The target, a bacterial plasmid stabilization system protein: MKVIFLKSFLSDIKKVKDKGLKSRIKKLILEIEAAKSLEEITGVKKMRGYSIAYRIRMGDYRLGLYKETDCVELARFLKRNDIYKVFPK

The starting binder, a nanobody: DVQLVESGGGLVQAGGSLRLSCAASGFTLSDNVIYWGRQAPGKGREWVSFILDLLDATAYASSVKGRFTISRDNAKNTLYLQMNNLKPEDTALYYCAKPNKDDDDDVLFSWGQGTQVTVSS

Co-folded model of the target and the binder:
């Protein structure tokens, strides 16, 4: 799937300093790019009450994204306790 | 203002190599994701490769994996695409692009003019 990086997502990952966490984020992005559908991704869940919002679990973190017709928009990458204050919009 | 200027295209025989350049201004490559895309005559746009420096991540379309290499020179704010073992089906207008999605929900791209690559059999 085509991956689009929102400014908020780039801002979130810029704050990540841990090299191990960076490696896991990179691996997940490449997995999303290679996948034919979101359902192939372990830990993916559609957000209740939203038509195109999904989150992917990564330990204490969540990757928030929007699924468009032929791309995915990576929106946020925050801890579980923080992401649902700002995602989905 | 964001500007992207591609260069390095030309005519090459099948099996040959070319190196494309994308000179960027108005933004910093290392803080962004940048794409190489291409458009063959009578066909839609196809993504080719991207680089996301913040995570040291690169990706390639399956049609070019193992033949094309994306890189950048942050001091020159320039993106490169090394194309090896070129095939006639690689013939296209090649361009670099930066997505400009913001909180206003419009997905906009900044595109270069493109550089033509023609691969003869």
């Amino acid at each position: 799937m085509k991956v689009i990086f929102l400014k908020s997502f780039l801002s979130d990952i810029k704050k990540v300093k841990d090299k191990g966490l960076k490696s896991r984020i990179k691996k997940l992005i490449l997995e999303i790019e290679a996948a034919k559908s979101l359902e192939e991704i372990t830990g993916v869940k559609k957000m209740r009450g939203y038509s195109i919002a999904y989150r992917i679990r990564m330990g204490d973190y969540r990757l928030g994204l929007y699924k468009e017709t032929d791309c995915v928009e990576l929106a946020r990458f925050l801890k579980r306790n923080d992401i649902y204050k700002v995602f989905p919009k | 203002d964001v500007q992207l200027v591609e260069s390095g295209g030309g005519l090459v025989q099948a099996g040959g190599s070319l190196r494309l350049s994308c000179a960027a201004s108005g933004f910093t490559l290392s803080d962004n994701v940048i794409y190489w895309g291409r458009q063959a005559p009578g066909k839609g746009r196809e993504w080719v490769s991207f680089i996301l420096d913040l995570l040291d991540a690169t990706a390639y379309a399956s049609s070019v994996k193992g033949r094309f290499t994306i890189s950048r020179d942050n001091a020159k704010n320039t993106l490169y695409l090394q194309m090896n073992n070129l095939k006639p089906e690689d013939t296209a207008l090649y361009y670099c692009a930066k997505p400009n999605k913001d909180d206003d929900d419009d997905v906009l791209f900044s595109w270069g003019q493109g550089t033509q690559v023609t691969v003869s059999s």

The site combines a strand bearing the target's Ile4 and Phe5 with helices that mix hydrophobic residues (Leu10, Ile13, Ile29) and charged ones (Lys7, Lys14, Lys26, Glu33). Numbering runs sequentially along each chain, not by an antibody scheme.

Each variant is built on the best design so far, called the parent. All structures and binding effects here come from computation, not measurement.

## F50K and K101M

The binder's Phe50, in CDR2, rests on target Phe5, and its Lys101, in CDR3, lies against target Leu6. Would swapping both make a stronger or a weaker candidate?

Weaker, the prediction suggests. No reliable bound arrangement emerges. A charge beside Phe5 may be costly, but the two swaps cannot be judged separately.

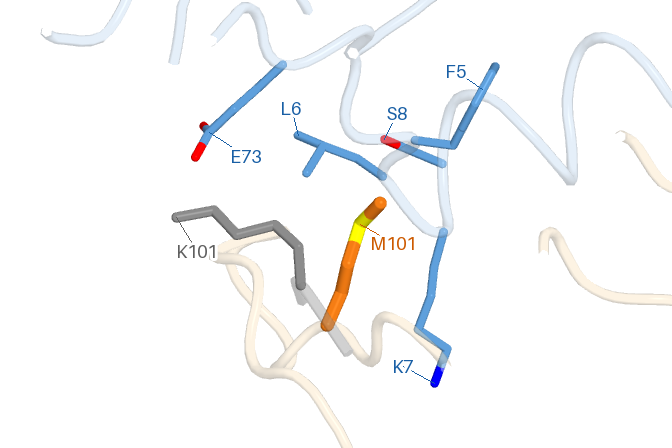
K101M laid onto the parent's pose near target Leu6 and Lys7, with the old side chain gray, the new one orange and target residues blue. In every panel, a dashed line is a polar contact in that particular model; some don't hold up in repeat predictions, and the text doesn't count them.

## L52N

Leu52 in CDR2 touches target Phe5 and Ile13. Which binds more strongly, the L52N variant or the parent?

The parent is predicted to. The variant cannot be placed with confidence. Asparagine is close to leucine in size but polar, probably a poor match for these greasy neighbours.

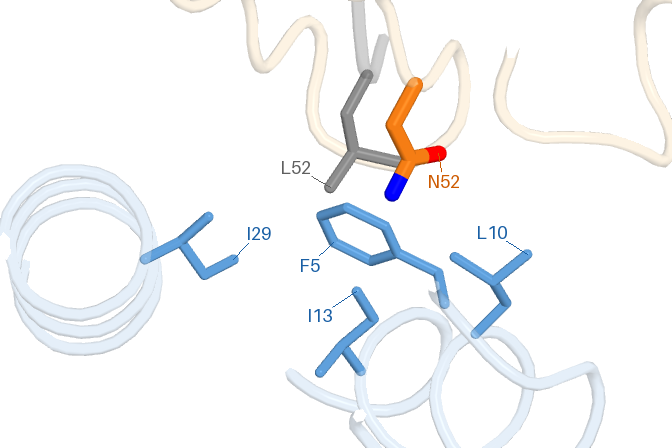
L52N beside target Phe5, Leu10, Ile13 and Ile29.

## N100E

Asn100 in CDR3 has no stable contact with the target. What does glutamate here do to binding?

The effect is favourable: predicted binding improves. Glu100 forms a salt bridge with target Lys7, which plausibly outweighs the binder's Lys98 also coming near that positive charge. N100E is carried forward.

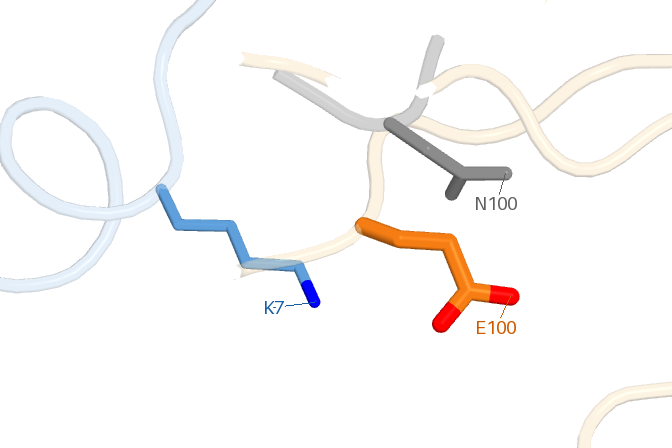
N100E beside target Lys7.

## L54R

Leu54 in CDR2 leans on target Ile13 and Lys14. Would L54R be a stronger or a weaker candidate?

Far weaker, by prediction, with no dependable pose. Arginine likely spoils a hydrophobic contact while bringing its positive charge up to Lys14.

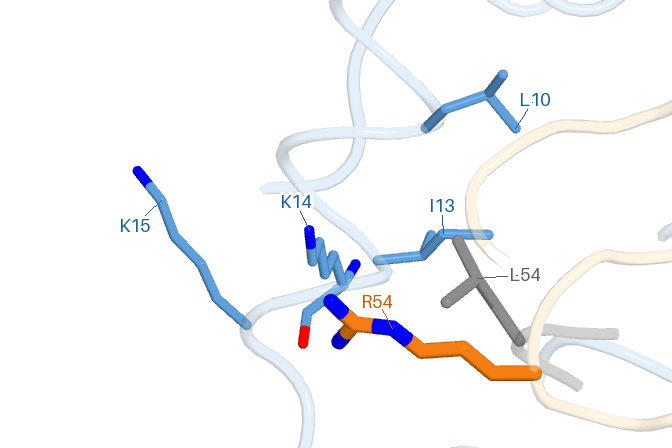
L54R laid onto the parent's pose near target Ile13 and Lys14.

## F50W

The binder's Phe50 contacts target Phe5. Which binds more strongly, F50W or the parent?

The variant appears stronger in the model. Trp50 keeps Phe5, reaches target Ile29 and Glu33, and hydrogen-bonds to the latter. Its larger ring, with an NH donor, seems suited to a hydrophobic patch with an acidic edge. The Glu100 salt bridge disappears, while binder Asp102 settles against target Lys7. This variant becomes the parent.

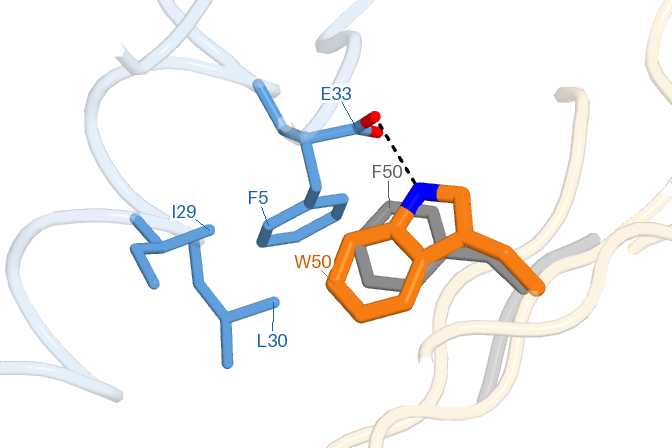
F50W among target Phe5, Ile29, Leu30 and Glu33.

## P99T

Pro99 in CDR3 only grazes target Phe5, Lys7 and Leu10. How does threonine affect binding?

Unfavourably: predicted binding suffers. Thr99 merely brushes target Ile4 and Phe5. Target Leu10 loses binder Val33 and gains Leu52. Perhaps the loop gives up proline's rigidity for too little in return.

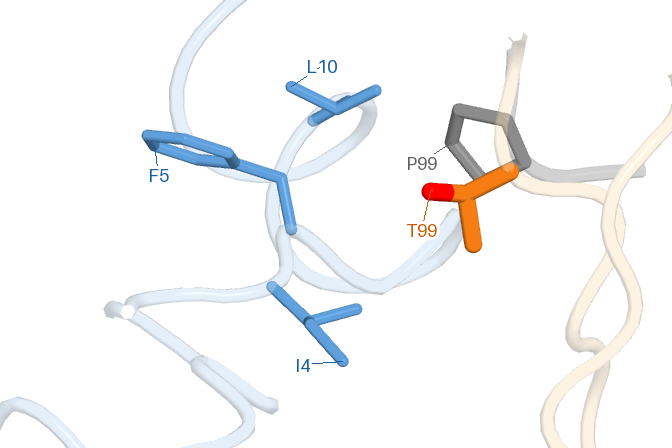
P99T near target Ile4, Phe5 and Leu10.

## V33P and D102E

Val33 in CDR1 sits on target Phe5 and Leu10. Asp102 in CDR3 touches target Leu6 and Lys7, hydrogen-bonding to the Lys7 backbone. Is the double swap a stronger or a weaker candidate?

Much weaker, the model suggests. Pro33 keeps valine's partners, but Glu102 has no lasting contact, and binder Tyr35 loses its hydrogen bond to the target's Phe5 backbone. Proline may distort CDR1, or glutamate may be too long to fit.

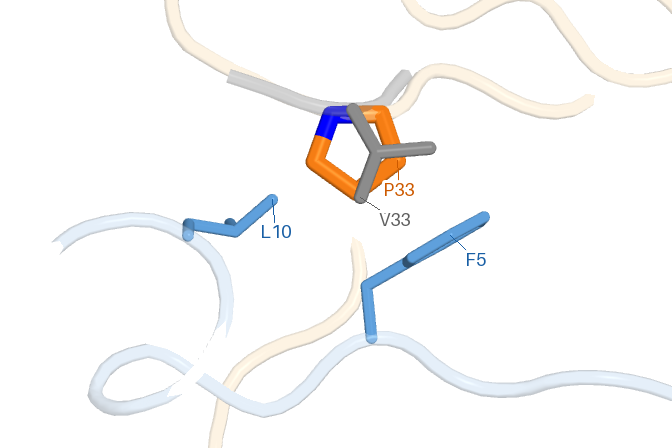
V33P against target Phe5 and Leu10.

## N32R

Asn32 in CDR1 just skims target Leu10. Does N32R or the parent bind more strongly?

The parent, by prediction. Arg32 finds no steady partner, and target Leu10 trades binder Val33 for Leu52. These contacts do not clearly explain the decline.

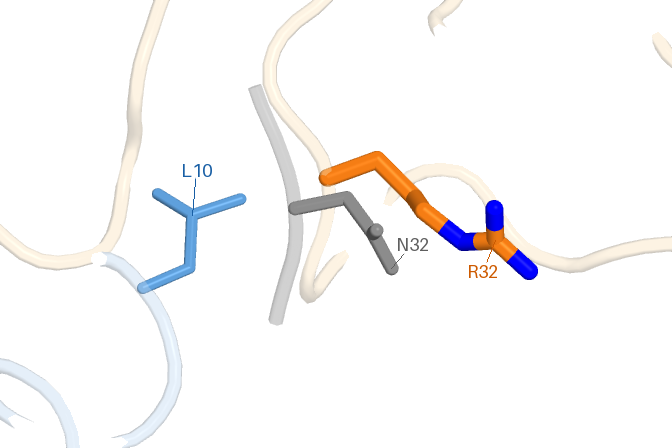
N32R near target Leu10.

## V33A and P99T

The binder's Val33 touches target Phe5 and Leu10, while its Pro99 lightly brushes both, along with target Lys7. What is the effect of swapping them together?

Favourable: computed binding improves. Ala33 keeps Phe5, binder Leu54 picks up Leu10, and Thr99 hydrogen-bonds to the Phe5 backbone. Since P99T alone does harm, the smaller alanine may give threonine room to reach the strand, though V33A is never tested alone. Both swaps are kept.

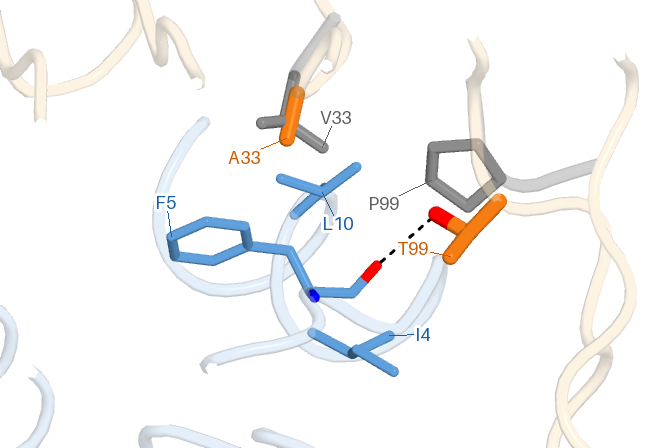
P99T and V33A around target Ile4, Phe5 and Leu10.

## L52I

The binder's Leu52 spans target Phe5 and Ile13. Would its isomer, isoleucine, make a stronger or a weaker candidate?

A far weaker one is predicted. Ile52 holds Phe5 but misses Ile13, and binder Leu55 leaves target Lys26. Taken with L52N, this suggests that the position needs leucine's shape as well as its hydrophobicity.

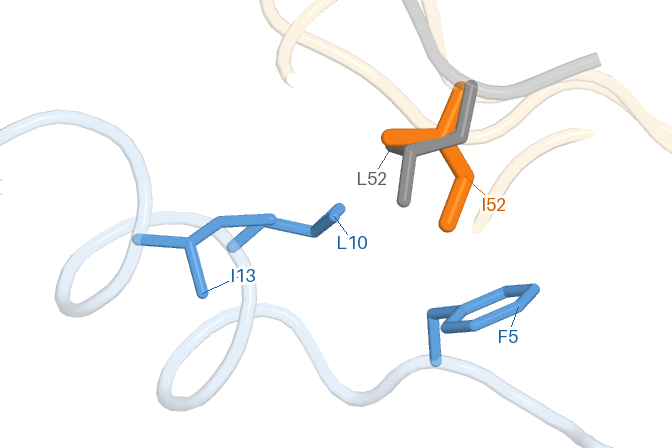
L52I beside target Phe5, Leu10 and Ile13.

## F109H

Phe109 in CDR3 covers target Ile4. Which binds more strongly, F109H or the parent?

The parent, by a wide predicted margin. His109 makes no stable contact, and binder Tyr35 loses its bond to the target backbone. Histidine is probably too polar for Ile4, and a new salt bridge from binder Asp102 to target Lys7 does not compensate.

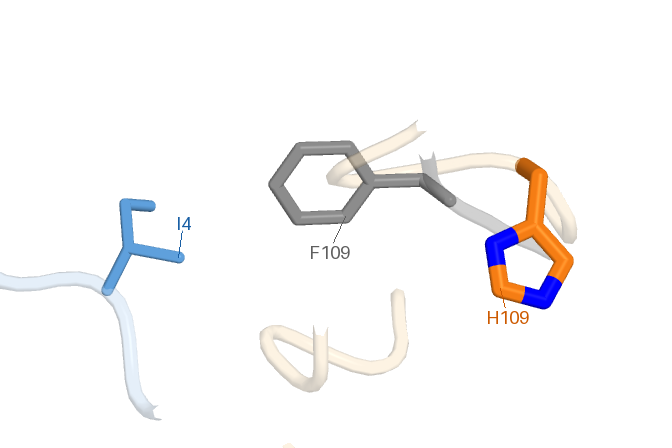
F109H near target Ile4.

## T99R

The binder's Thr99 hydrogen-bonds to the backbone of target Phe5. What does arginine do here?

Modelled binding suffers badly. Arg99 lies against target Ile4 and the hydrogen bond is gone. A long, charged side chain seems unable to stand in for a short hydroxyl-bearing one.

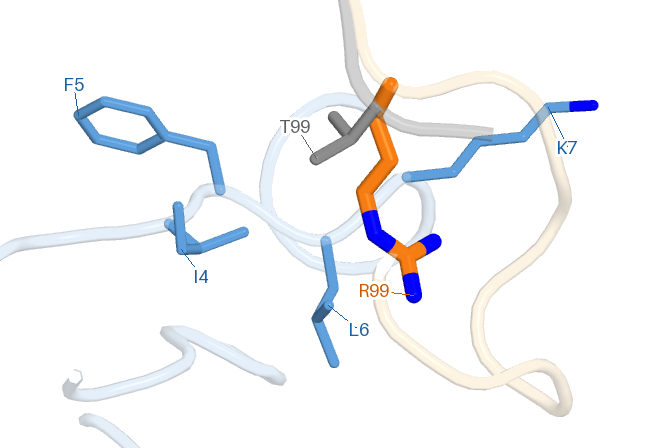
T99R along target Ile4, Phe5, Leu6 and Lys7.

## L55W

Leu55 in CDR2 nestles among target Ile13, Lys22, Ile25 and Lys26. Would L55W be a stronger or a weaker candidate?

Far weaker, according to the prediction, which finds no convincing way to seat it. Leucine probably fills this hollow already, leaving no space for tryptophan.

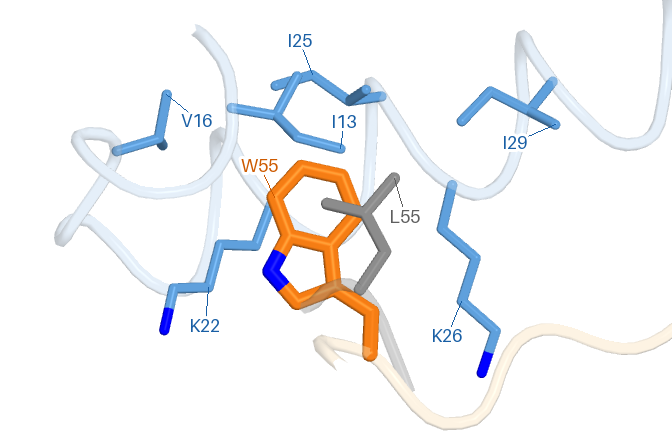
L55W among target Ile13, Lys22, Ile25 and Lys26.

## N32D and A57I

The binder's Asn32 is at the fringe of target Leu10, and its Ala57, in CDR2, touches target Lys26. Does this double swap or the parent bind more strongly?

The parent is expected to. Asp32 stays peripheral. Ile57 adds target Ile29, but binder Trp50, Leu54 and Leu55 lose target Leu30, Leu10 and Lys26, respectively. Extra bulk may displace CDR2, although neither swap can be singled out.

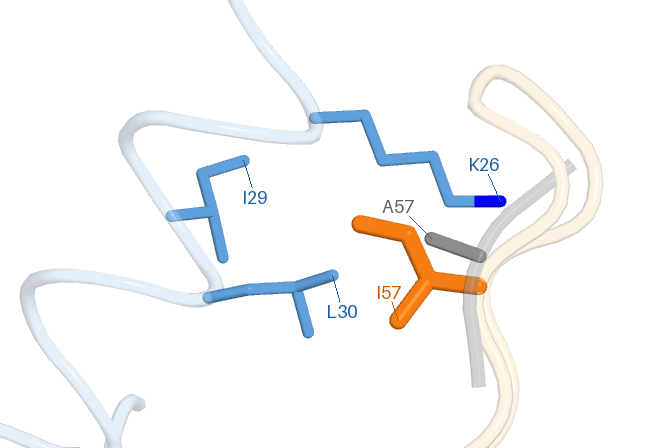
A57I near target Lys26, Ile29 and Leu30.

## W50F

The binder's Trp50 now touches target Phe5, Ile29, Leu30 and Glu33, with a hydrogen bond to Glu33. How does returning to phenylalanine affect binding?

Unfavourably: predicted binding falls. Phe50 retains only Phe5, and binder Thr99 loses its bond to the target backbone. This supports the idea that tryptophan's reach and NH group matter.

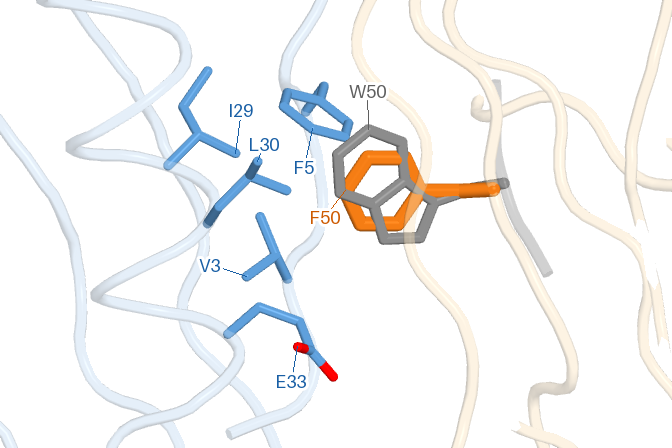
W50F among target Phe5, Ile29, Leu30 and Glu33.

## T99F

The binder's Thr99 is hydrogen-bonded to the target's Phe5 backbone. Would T99F be a stronger or a weaker candidate?

Much weaker, as modelled. Phe99 rests on target Ile4, but both it and binder Tyr35 lack the parent's bonds to the Phe5 backbone. Binder Lys101 gains a backbone hydrogen bond to target Lys7, apparently too little to compensate. As with arginine, bulk seems to disturb the fit along the strand.

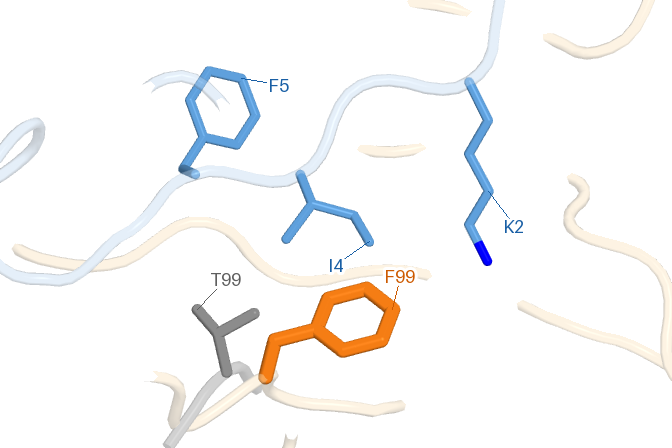
T99F beside target Lys2, Ile4 and Phe5.

## What this target wants

The best design carries V33A, F50W, P99T and N100E: DVQLVESGGGLVQAGGSLRLSCAASGFTLSDNAIYWGRQAPGKGREWVSWILDLLDATAYASSVKGRFTISRDNAKNTLYLQMNNLKPEDTALYYCAKTEKDDDDDVLFSWGQGTQVTVSS

It is predicted to bind far better than the start, with moderate confidence in the modelled interface.

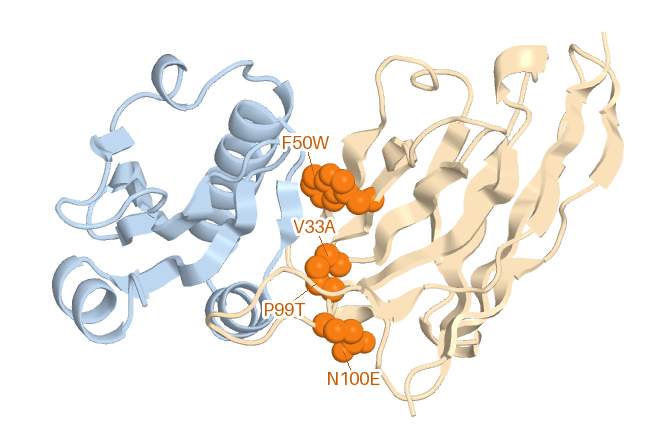
The final complex, with the target pale blue, the binder pale orange and side chains that differ from the start as orange spheres.

The predictions favour a closely fitted, hydrophobic CDR2. Tryptophan at binder position 50 spans target Phe5, Ile29 and Leu30 and bonds to Glu33. Leucines at 52, 54 and 55 surround target Ile13, and every replacement tried for them fares worse.

Along the target's strand, they favour binder Phe109 over Ile4, and hydrogen bonds from binder Tyr35 and Thr99 to the Phe5 backbone. Threonine looks useful only when paired with the small Ala33. Acidic residues can suit the lysine-rich rim: binder Asp31 pairs with target Lys14, and Glu100 helps when introduced, though its salt bridge does not persist.

The things to avoid are polar or charged replacements at binder positions 52, 54 and 109, altered branching at 52, and large side chains at 55 or 99.